# Designing a nanobody against a bacterial SnoaL-like domain-containing protein

How can a binder cover nonpolar side chains while also satisfying the charged groups beside them? This site on a bacterial SnoaL-like domain-containing protein posed that problem, mixing methionines, isoleucines and aromatic rings with acidic residues and lysines. All structures and binding outcomes described here were computed, and none was measured.

Target sequence: MSDKNKAILEEANAAIAEGNNEGFLSCCTDDTEWMFVGDKTLKGKEAVRQYMAMTYIEPPKFMVSNLIAEGNFVTALGDITMKDEDGKAAHYSYCDIWRFRDGKIVELRAFVIKT

Starting nanobody: EVQLVESGGGLVQPGGSLRLSCAASGFSILDDVYIHWVRRAPGKGEELVARISPSRGTTYYADSVKGRFTISADISKNTAYLQMNSLRVEDTAVYYCARFYANPHPTLRPSRFSHWGQGTLVTVSS

The two are predicted to dock like this:
Amino acid sequence: MSDKNKAILEEANAAIAEGNNEGFLSCCTDDTEWMFVGDKTLKGKEAVRQYMAMTYIEPPKFMVSNLIAEGNFVTALGDITMKDEDGKAAHYSYCDIWRFRDGKIVELRAFVIKT
Amino acid sequence: EVQLVESGGGLVQPGGSLRLSCAASGFSILDDVYIHWVRRAPGKGEELVARISPSRGTTYYADSVKGRFTISADISKNTAYLQMNSLRVEDTAVYYCARFYANPHPTLRPSRFSHWGQGTLVTVSS
């Protein structure tokens, strides 16, 4: 089951990388939630769809260092470089915790820390 | 200090027109950024309406507004505009102007990496 959830996440992220946001969303429950820890929570698939429309202007590039699966959770670890509020390049480490229910994504808890 | 100030909202009858302005300061709209118009109808979440990147020469429109709304920018005034024609009751919302980075990270976007104006109310009422 945990290896199945890894494969589902990898397939879903590959859809995003190709610009196919609906491909990712098809892997999610209708009540899915994206929790940006320390920031805001997007509740429901429609809220996530609108967030993707606003922020995934170009297909995103995933740079995942490790995938760790146990039970209904898959944790993705990685590093990103992106512009900060001043437009300057900044480096971040992230920990995305994806929770699954019956092979569907029900929750993201995202921790992003500036390094 | 980054600021976005919306103006031009008001009360209008169905079929009418309004032009919203988004005056930007603290950055240039020619930077590698996107200017979004986002609306929030009463009791509803945020909906992306339109986006422009003056530096890339690109625009985007939600299907719900295509053919009725036009986004544009005046670089010399550092201002983006949303021309709204053929307005409908369902276009009633608070309209926000927001700056987003040109190449944001795919799955993680803390809200602190976008800047939002205070919004301007558009009411379409018969």

Numbering is sequential along each chain and follows no antibody scheme. Each candidate was built from, and compared with, the best design so far, called the reference.

## Y101R, P104V and S111R

These three changes in the binder's CDR3 loop left the ranking about level. Arg101 lost tyrosine's packing against target Lys83, Asp84 and Glu85, and Arg111 lost serine's hydrogen bonds to target Asp39. Position 104 shifted from target Thr55 to Met82, while binder Asn103 took over Thr55, perhaps compensating. The starting design remained the reference.

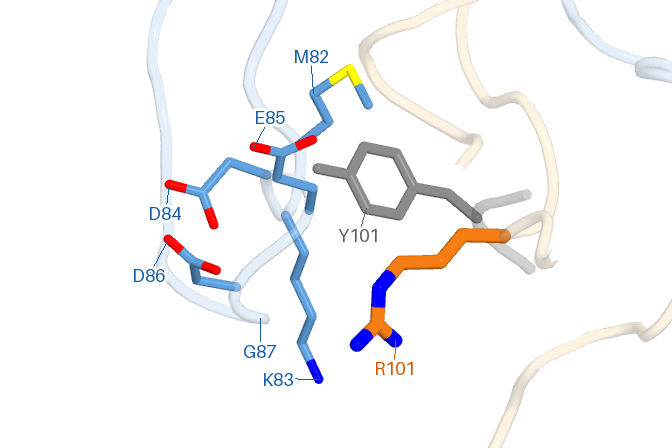
Y101R is shown near target Lys83, Asp84 and Glu85, with the old side chain gray, the new one orange and target residues blue. Dashes in these pictures mark polar contacts in a single prediction; some don't hold up in repeat predictions, and the text doesn't count them.

## H105G

H105G, in CDR3, ranked better and became the reference. Histidine had rested against target Ile80 and Met82, whereas glycine only grazed Tyr56, and binder Pro106 lost target Pro60. Lost contacts do not explain a gain, although glycine's backbone freedom may have suited this version of the loop.

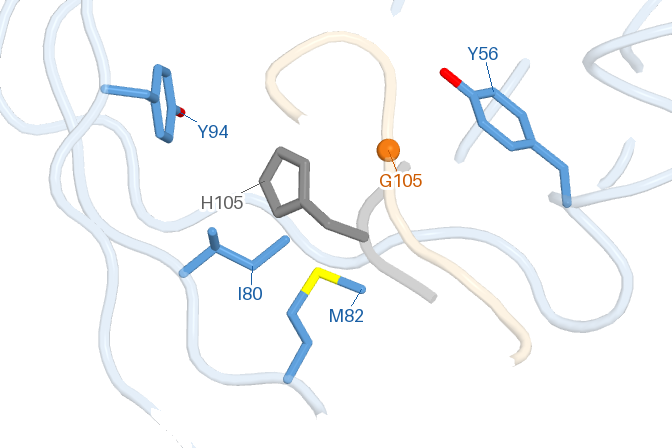
H105G is shown with target Tyr56, Ile80, Met82 and Tyr94.

## G105H and P110A

The calculation disfavored G105H with P110A. The restored histidine met target Ile80 and Tyr94, but Ala110 kept only a trace of proline's packing against target Phe36, Asp39, Lys40 and Tyr51. Either change could have been responsible in this loop.

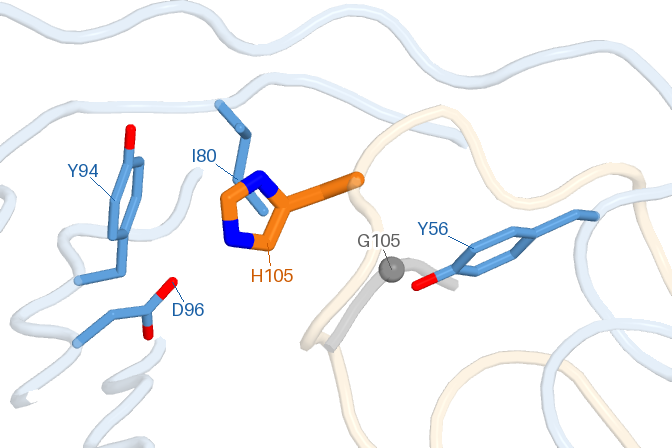
G105H is shown with target Tyr56, Ile80, Tyr94 and Asp96.

## Y34M

The CDR1 change Y34M ranked far worse. Both side chains lay against target Ile57, so the contacts did not explain the drop. A rigid aromatic ring may have supplied shape or support that flexible methionine could not.

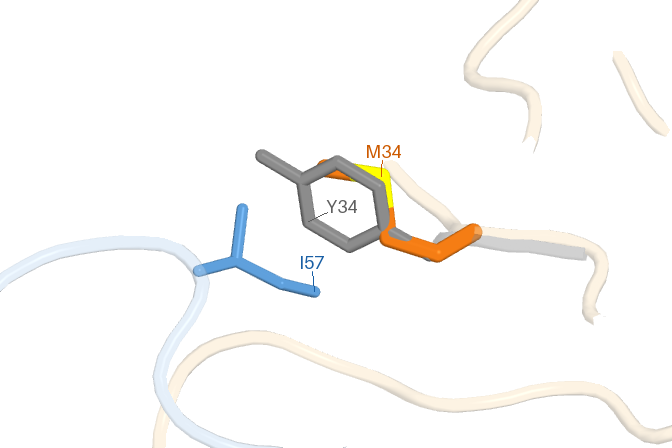
Y34M is shown beside target Ile57.

## D32S, R51H and L108R

With D32S, R51H and L108R, one in each CDR, the candidate ranked far worse and could not be placed reliably on the target. Previously, Asp32 had paired with target Lys83, Arg51 had engaged target Ile57 and the Ala53 backbone, and binder Leu108 had touched target Met82. A charge in that nonpolar setting was plausibly costly, but its effect was not isolated.

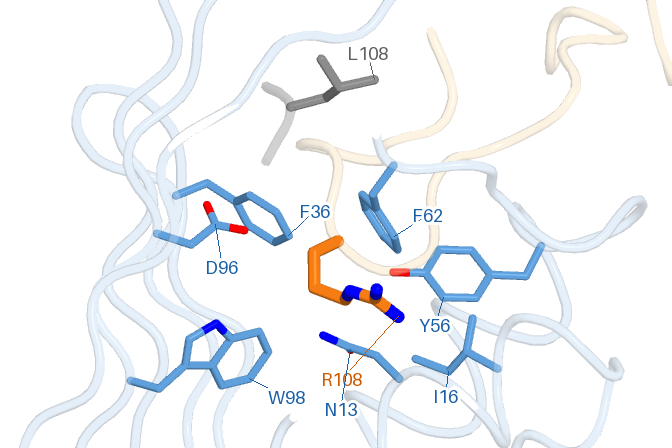
L108R is shown near target Phe36, Tyr56, Asp96 and Trp98, with the variant laid onto the earlier pose.

## R109N, P110A and S114A

Together, R109N, P110A and S114A ranked worse. In CDR3, position 109 left target Val112 for Phe36, Asp39 and Lys40, which binder Pro110 had covered, and position 114 still made no lasting contact. Binder Ser111 lost its hydrogen bonds to Asp39. New bonds, including one from the Ala110 backbone to target Tyr51, apparently did not repay the rearrangement.

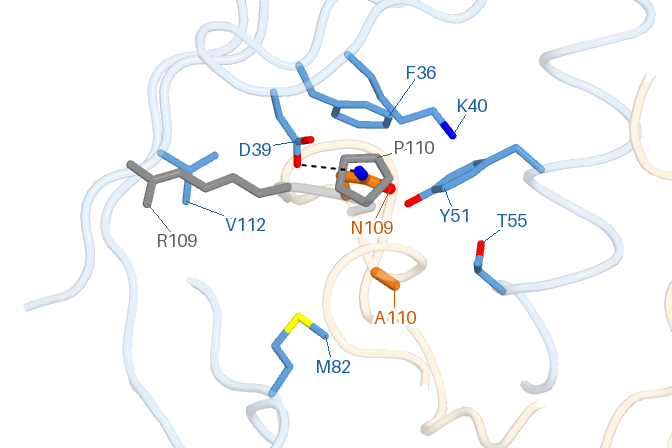
R109N and P110A are shown with target Phe36, Asp39, Lys40 and Tyr51.

## R51V, F100T and S111M

R51V, F100T and S111M were strongly disfavored, and no dependable binding geometry emerged. They replaced an arginine bonded to the target's Ala53 backbone, a ring covering target Met54 and Thr55, and a serine bonded to target Asp39. Their individual costs could not be separated.

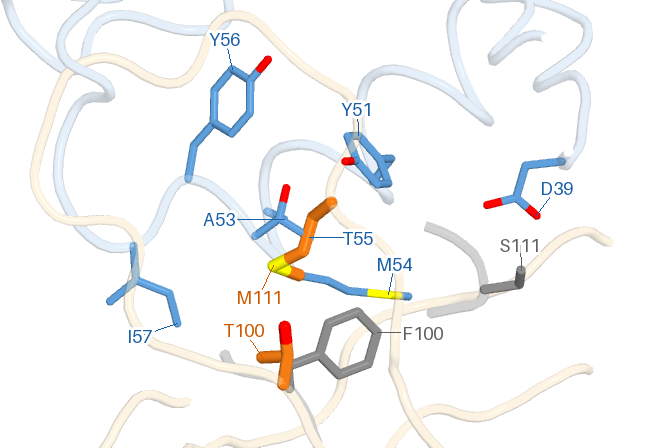
S111M and F100T are shown near target Asp39, Met54 and Thr55, with the variant laid onto the earlier pose.

## D32E and G105P

Pairing D32E with G105P gave a worse ranking. Glu32 kept the salt bridge to target Lys83 but lost the backbone hydrogen bond, while Pro105 gained packing against target Ile80 and Met82. The lost bond or proline's restricted backbone may have outweighed that gain.

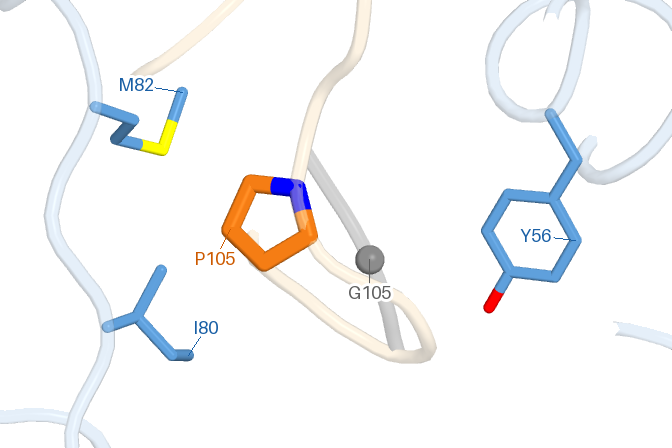
G105P is shown with target Tyr56, Ile80 and Met82.

## F113A

F113A, in CDR3, was disfavored. Phenylalanine had leaned on target Lys83, Asp84 and Tyr92, whereas alanine made no persistent contact. The ring probably filled space that a methyl group could not reach.

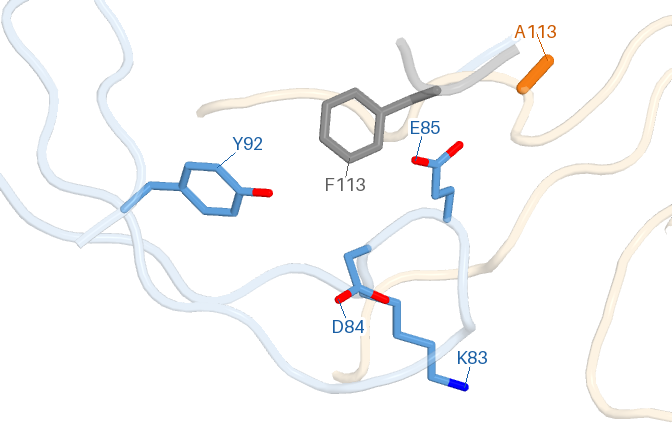
F113A is shown with target Lys83, Asp84, Glu85 and Tyr92.

## S111K and R112Y

The candidate carrying S111K and R112Y ranked worse. Lys111 gave up serine's hydrogen bonds to target Asp39 and formed no salt bridge, despite the opposite charges. Binder position 112 moved from target Glu85 to Tyr92, and neighboring Phe113 also changed partners, so the cost may have been spread along the loop.

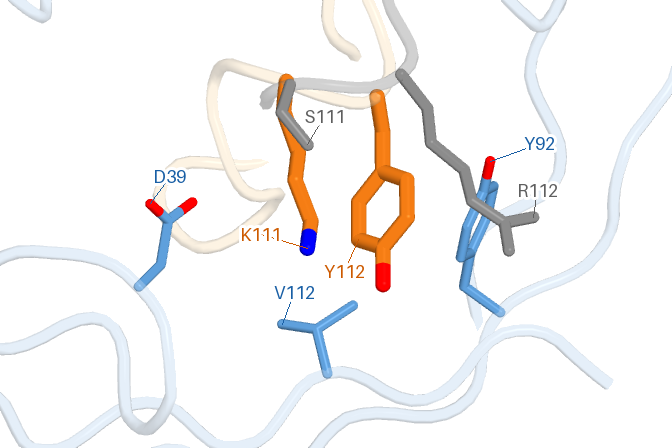
R112Y and S111K are shown with target Asp39, Tyr92 and Val112, with the old binder laid onto the new pose.

## R56K, R99H and P104R

The calculation disfavored R56K, R99H and P104R. In CDR2, Lys56 preserved the salt bridge to target Glu58, while in CDR3, His99 lost only a faint contact with target Glu85. Arg104 exchanged proline's packing against target Thr55 and Met82 for Ile80, and binder Thr107 lost packing against target Asp96. The long arginine may have disturbed the loop, though it was not tested alone.

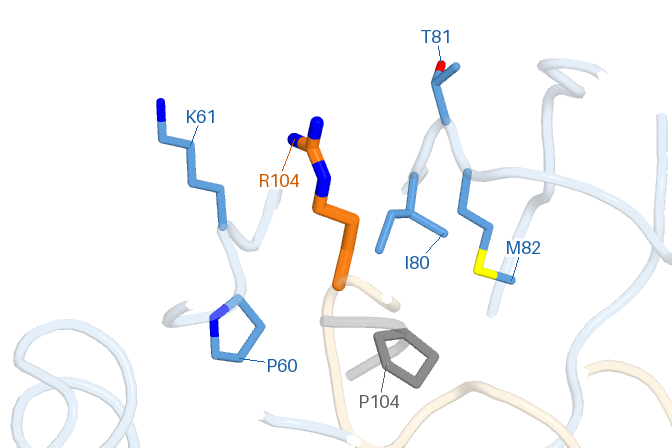
P104R is shown near target Pro60, Ile80 and Met82, with the old binder laid onto the new pose.

## P104G and R109P

P104G with R109P was favored, and both joined Gly105 in the new reference. Gly104 only brushed the target where proline had packed against it, but Pro109 kept arginine's contact with target Val112 and added Phe36 and Asp39. Freedom at one point in the loop and a rigid nonpolar ring at another may both have helped.

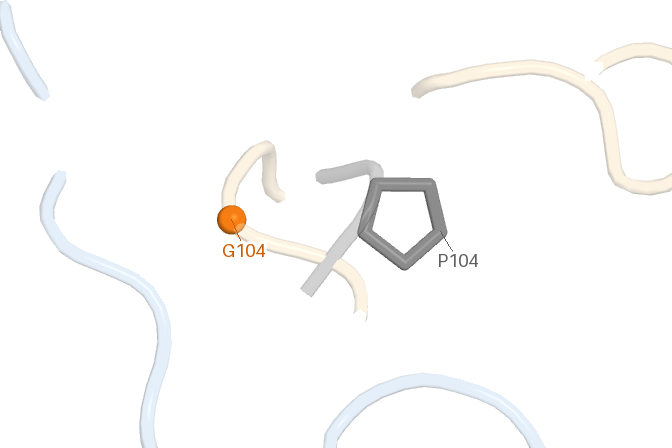
P104G is shown with the old binder laid onto the new pose and no target residue close enough to draw.

## S111D

S111D made no appreciable difference to the ranking and was not kept. Serine had hydrogen-bonded to target Asp39. Aspartate bonded to it through the backbone and formed a salt bridge with target Lys40, but also brought negative charge close to Asp39. Attraction and repulsion may have roughly cancelled.

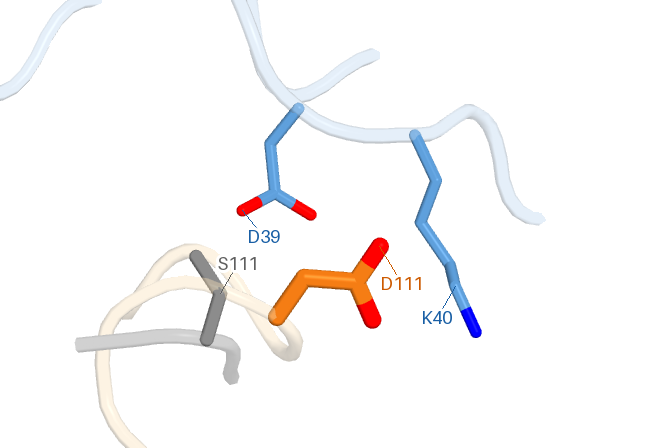
S111D is shown with target Asp39 and Lys40.

## F100H, G104W and L108I

A worse ranking followed F100H, G104W and L108I. His100 lost most of phenylalanine's contact with target Met54 and Thr55, and Ile108 kept target Met82 but lost Tyr92 and Val112. Trp104 gained packing against Met82, while binder Asp32 lost its salt bridge. Reduced nonpolar coverage was one plausible cause.

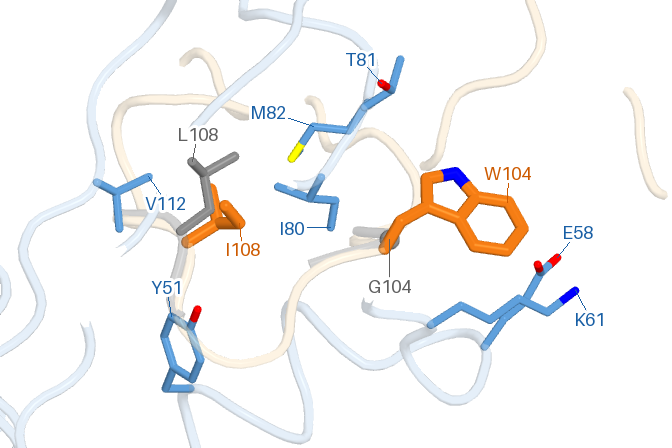
L108I and G104W are shown with target Tyr51, Ile80, Met82 and Val112.

## N103R

On its own, N103R ranked worse. This CDR3 residue traded packing against target Thr55 and Met82 for a salt bridge with Glu58, and binder Arg99 lost its hydrogen bond to the target's Glu85 backbone. The new charge pair was apparently worth less than asparagine's compact fit.

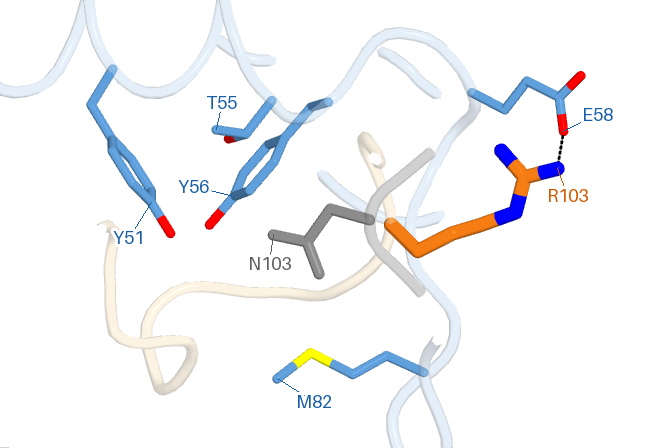
N103R is shown with target Thr55, Glu58 and Met82.

## L108W

L108W roughly tied with the reference, so leucine stayed. Tryptophan preserved the backbone hydrogen bond to target Tyr51 and the packing against Met82, Tyr92 and Val112, and added Ile80. The site seemed to accommodate a larger nonpolar group without rewarding it.

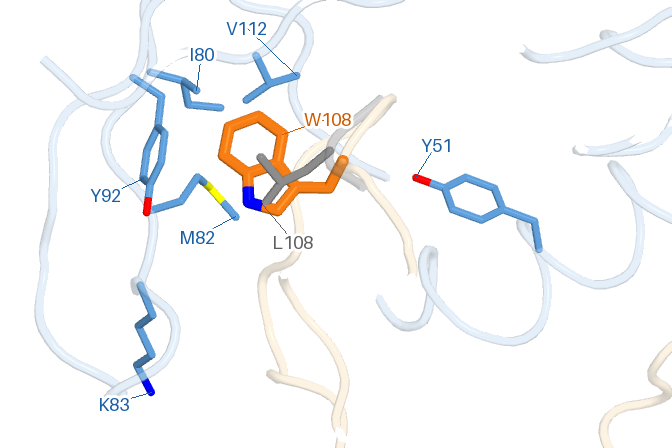
L108W is shown with target Tyr51, Ile80, Met82, Tyr92 and Val112.

## L30G, G105H and P110A

L30G, G105H and P110A ranked better, and all were kept. Position 30, in CDR1, had no stable target contact before or after. His105 replaced glycine's glancing contacts with packing against target Ile80 and Tyr94, while Ala110 gave up most of proline's packing. Binder Pro106 reached target Ile16, and framework Glu46 paired with target Lys40, although binder Asp32 lost its salt bridge.

G105H with P110A had been disfavored earlier. This time binder Pro109 already covered target Phe36 and Asp39, perhaps making Pro110 dispensable, but Gly104 and Gly30 also differed and could have contributed.

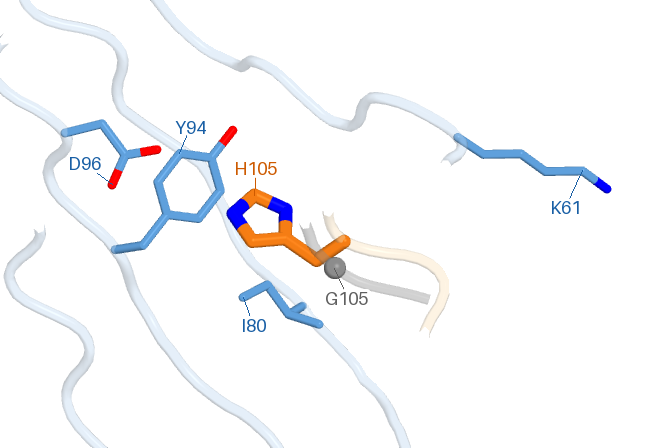
G105H is shown with target Lys61, Ile80, Tyr94 and Asp96.

## The final design

That last candidate was the best overall and ranked far better than the start. Its net changes were L30G, P104G, R109P and P110A, since position 105 had returned to histidine.

Final nanobody: EVQLVESGGGLVQPGGSLRLSCAASGFSIGDDVYIHWVRRAPGKGEELVARISPSRGTTYYADSVKGRFTISADISKNTAYLQMNSLRVEDTAVYYCARFYANGHPTLPASRFSHWGQGTLVTVSS

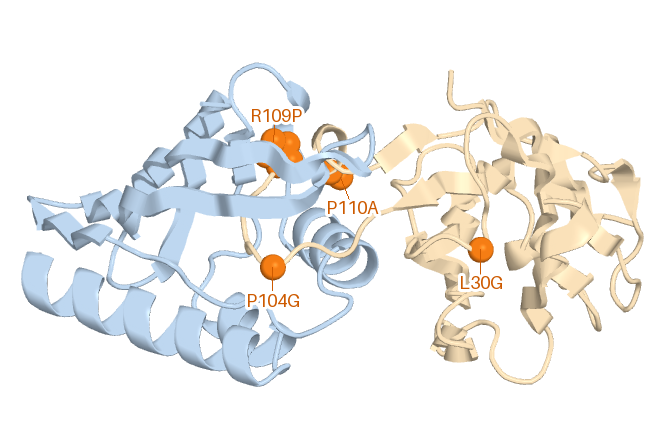
The final complex is shown with the target pale blue, the binder pale orange and side chains that differ from the start as orange spheres.

## What this target wants from a binder

Along the target's helix and adjoining loop, the predictions favored aromatic and nonpolar coverage. Binder His36, Val38, Leu48, Phe100 and Trp116 surrounded target Met54, while binder Tyr34 and Arg51 covered target Ile57. Salt bridges joined binder Arg56 to target Glu58 and binder Glu46 to target Lys40.

In CDR3, the favored arrangement had compact Asn103 and aromatic Phe113 against target Met82, with Gly104 bonded to the target's Lys61 backbone. Binder His105, Pro106 and Thr107 met nonpolar and aromatic side chains, and Thr107 also bonded to target Asp96. Binder position 108 accepted leucine or tryptophan, 109 was best as proline in the combinations tried, and 111 accepted serine or aspartate beside target Asp39.

The calculation argued against removing the rings at binder positions 34 and 113 or placing arginine at 103. Bulky residues at 104, arginine at 108 and replacements of Arg51 or Phe100 were disfavored only in combinations, so those warnings were less certain. Preferences at 105 and 110 appeared to depend on the rest of the binder, so such changes deserve another look whenever their neighbors change.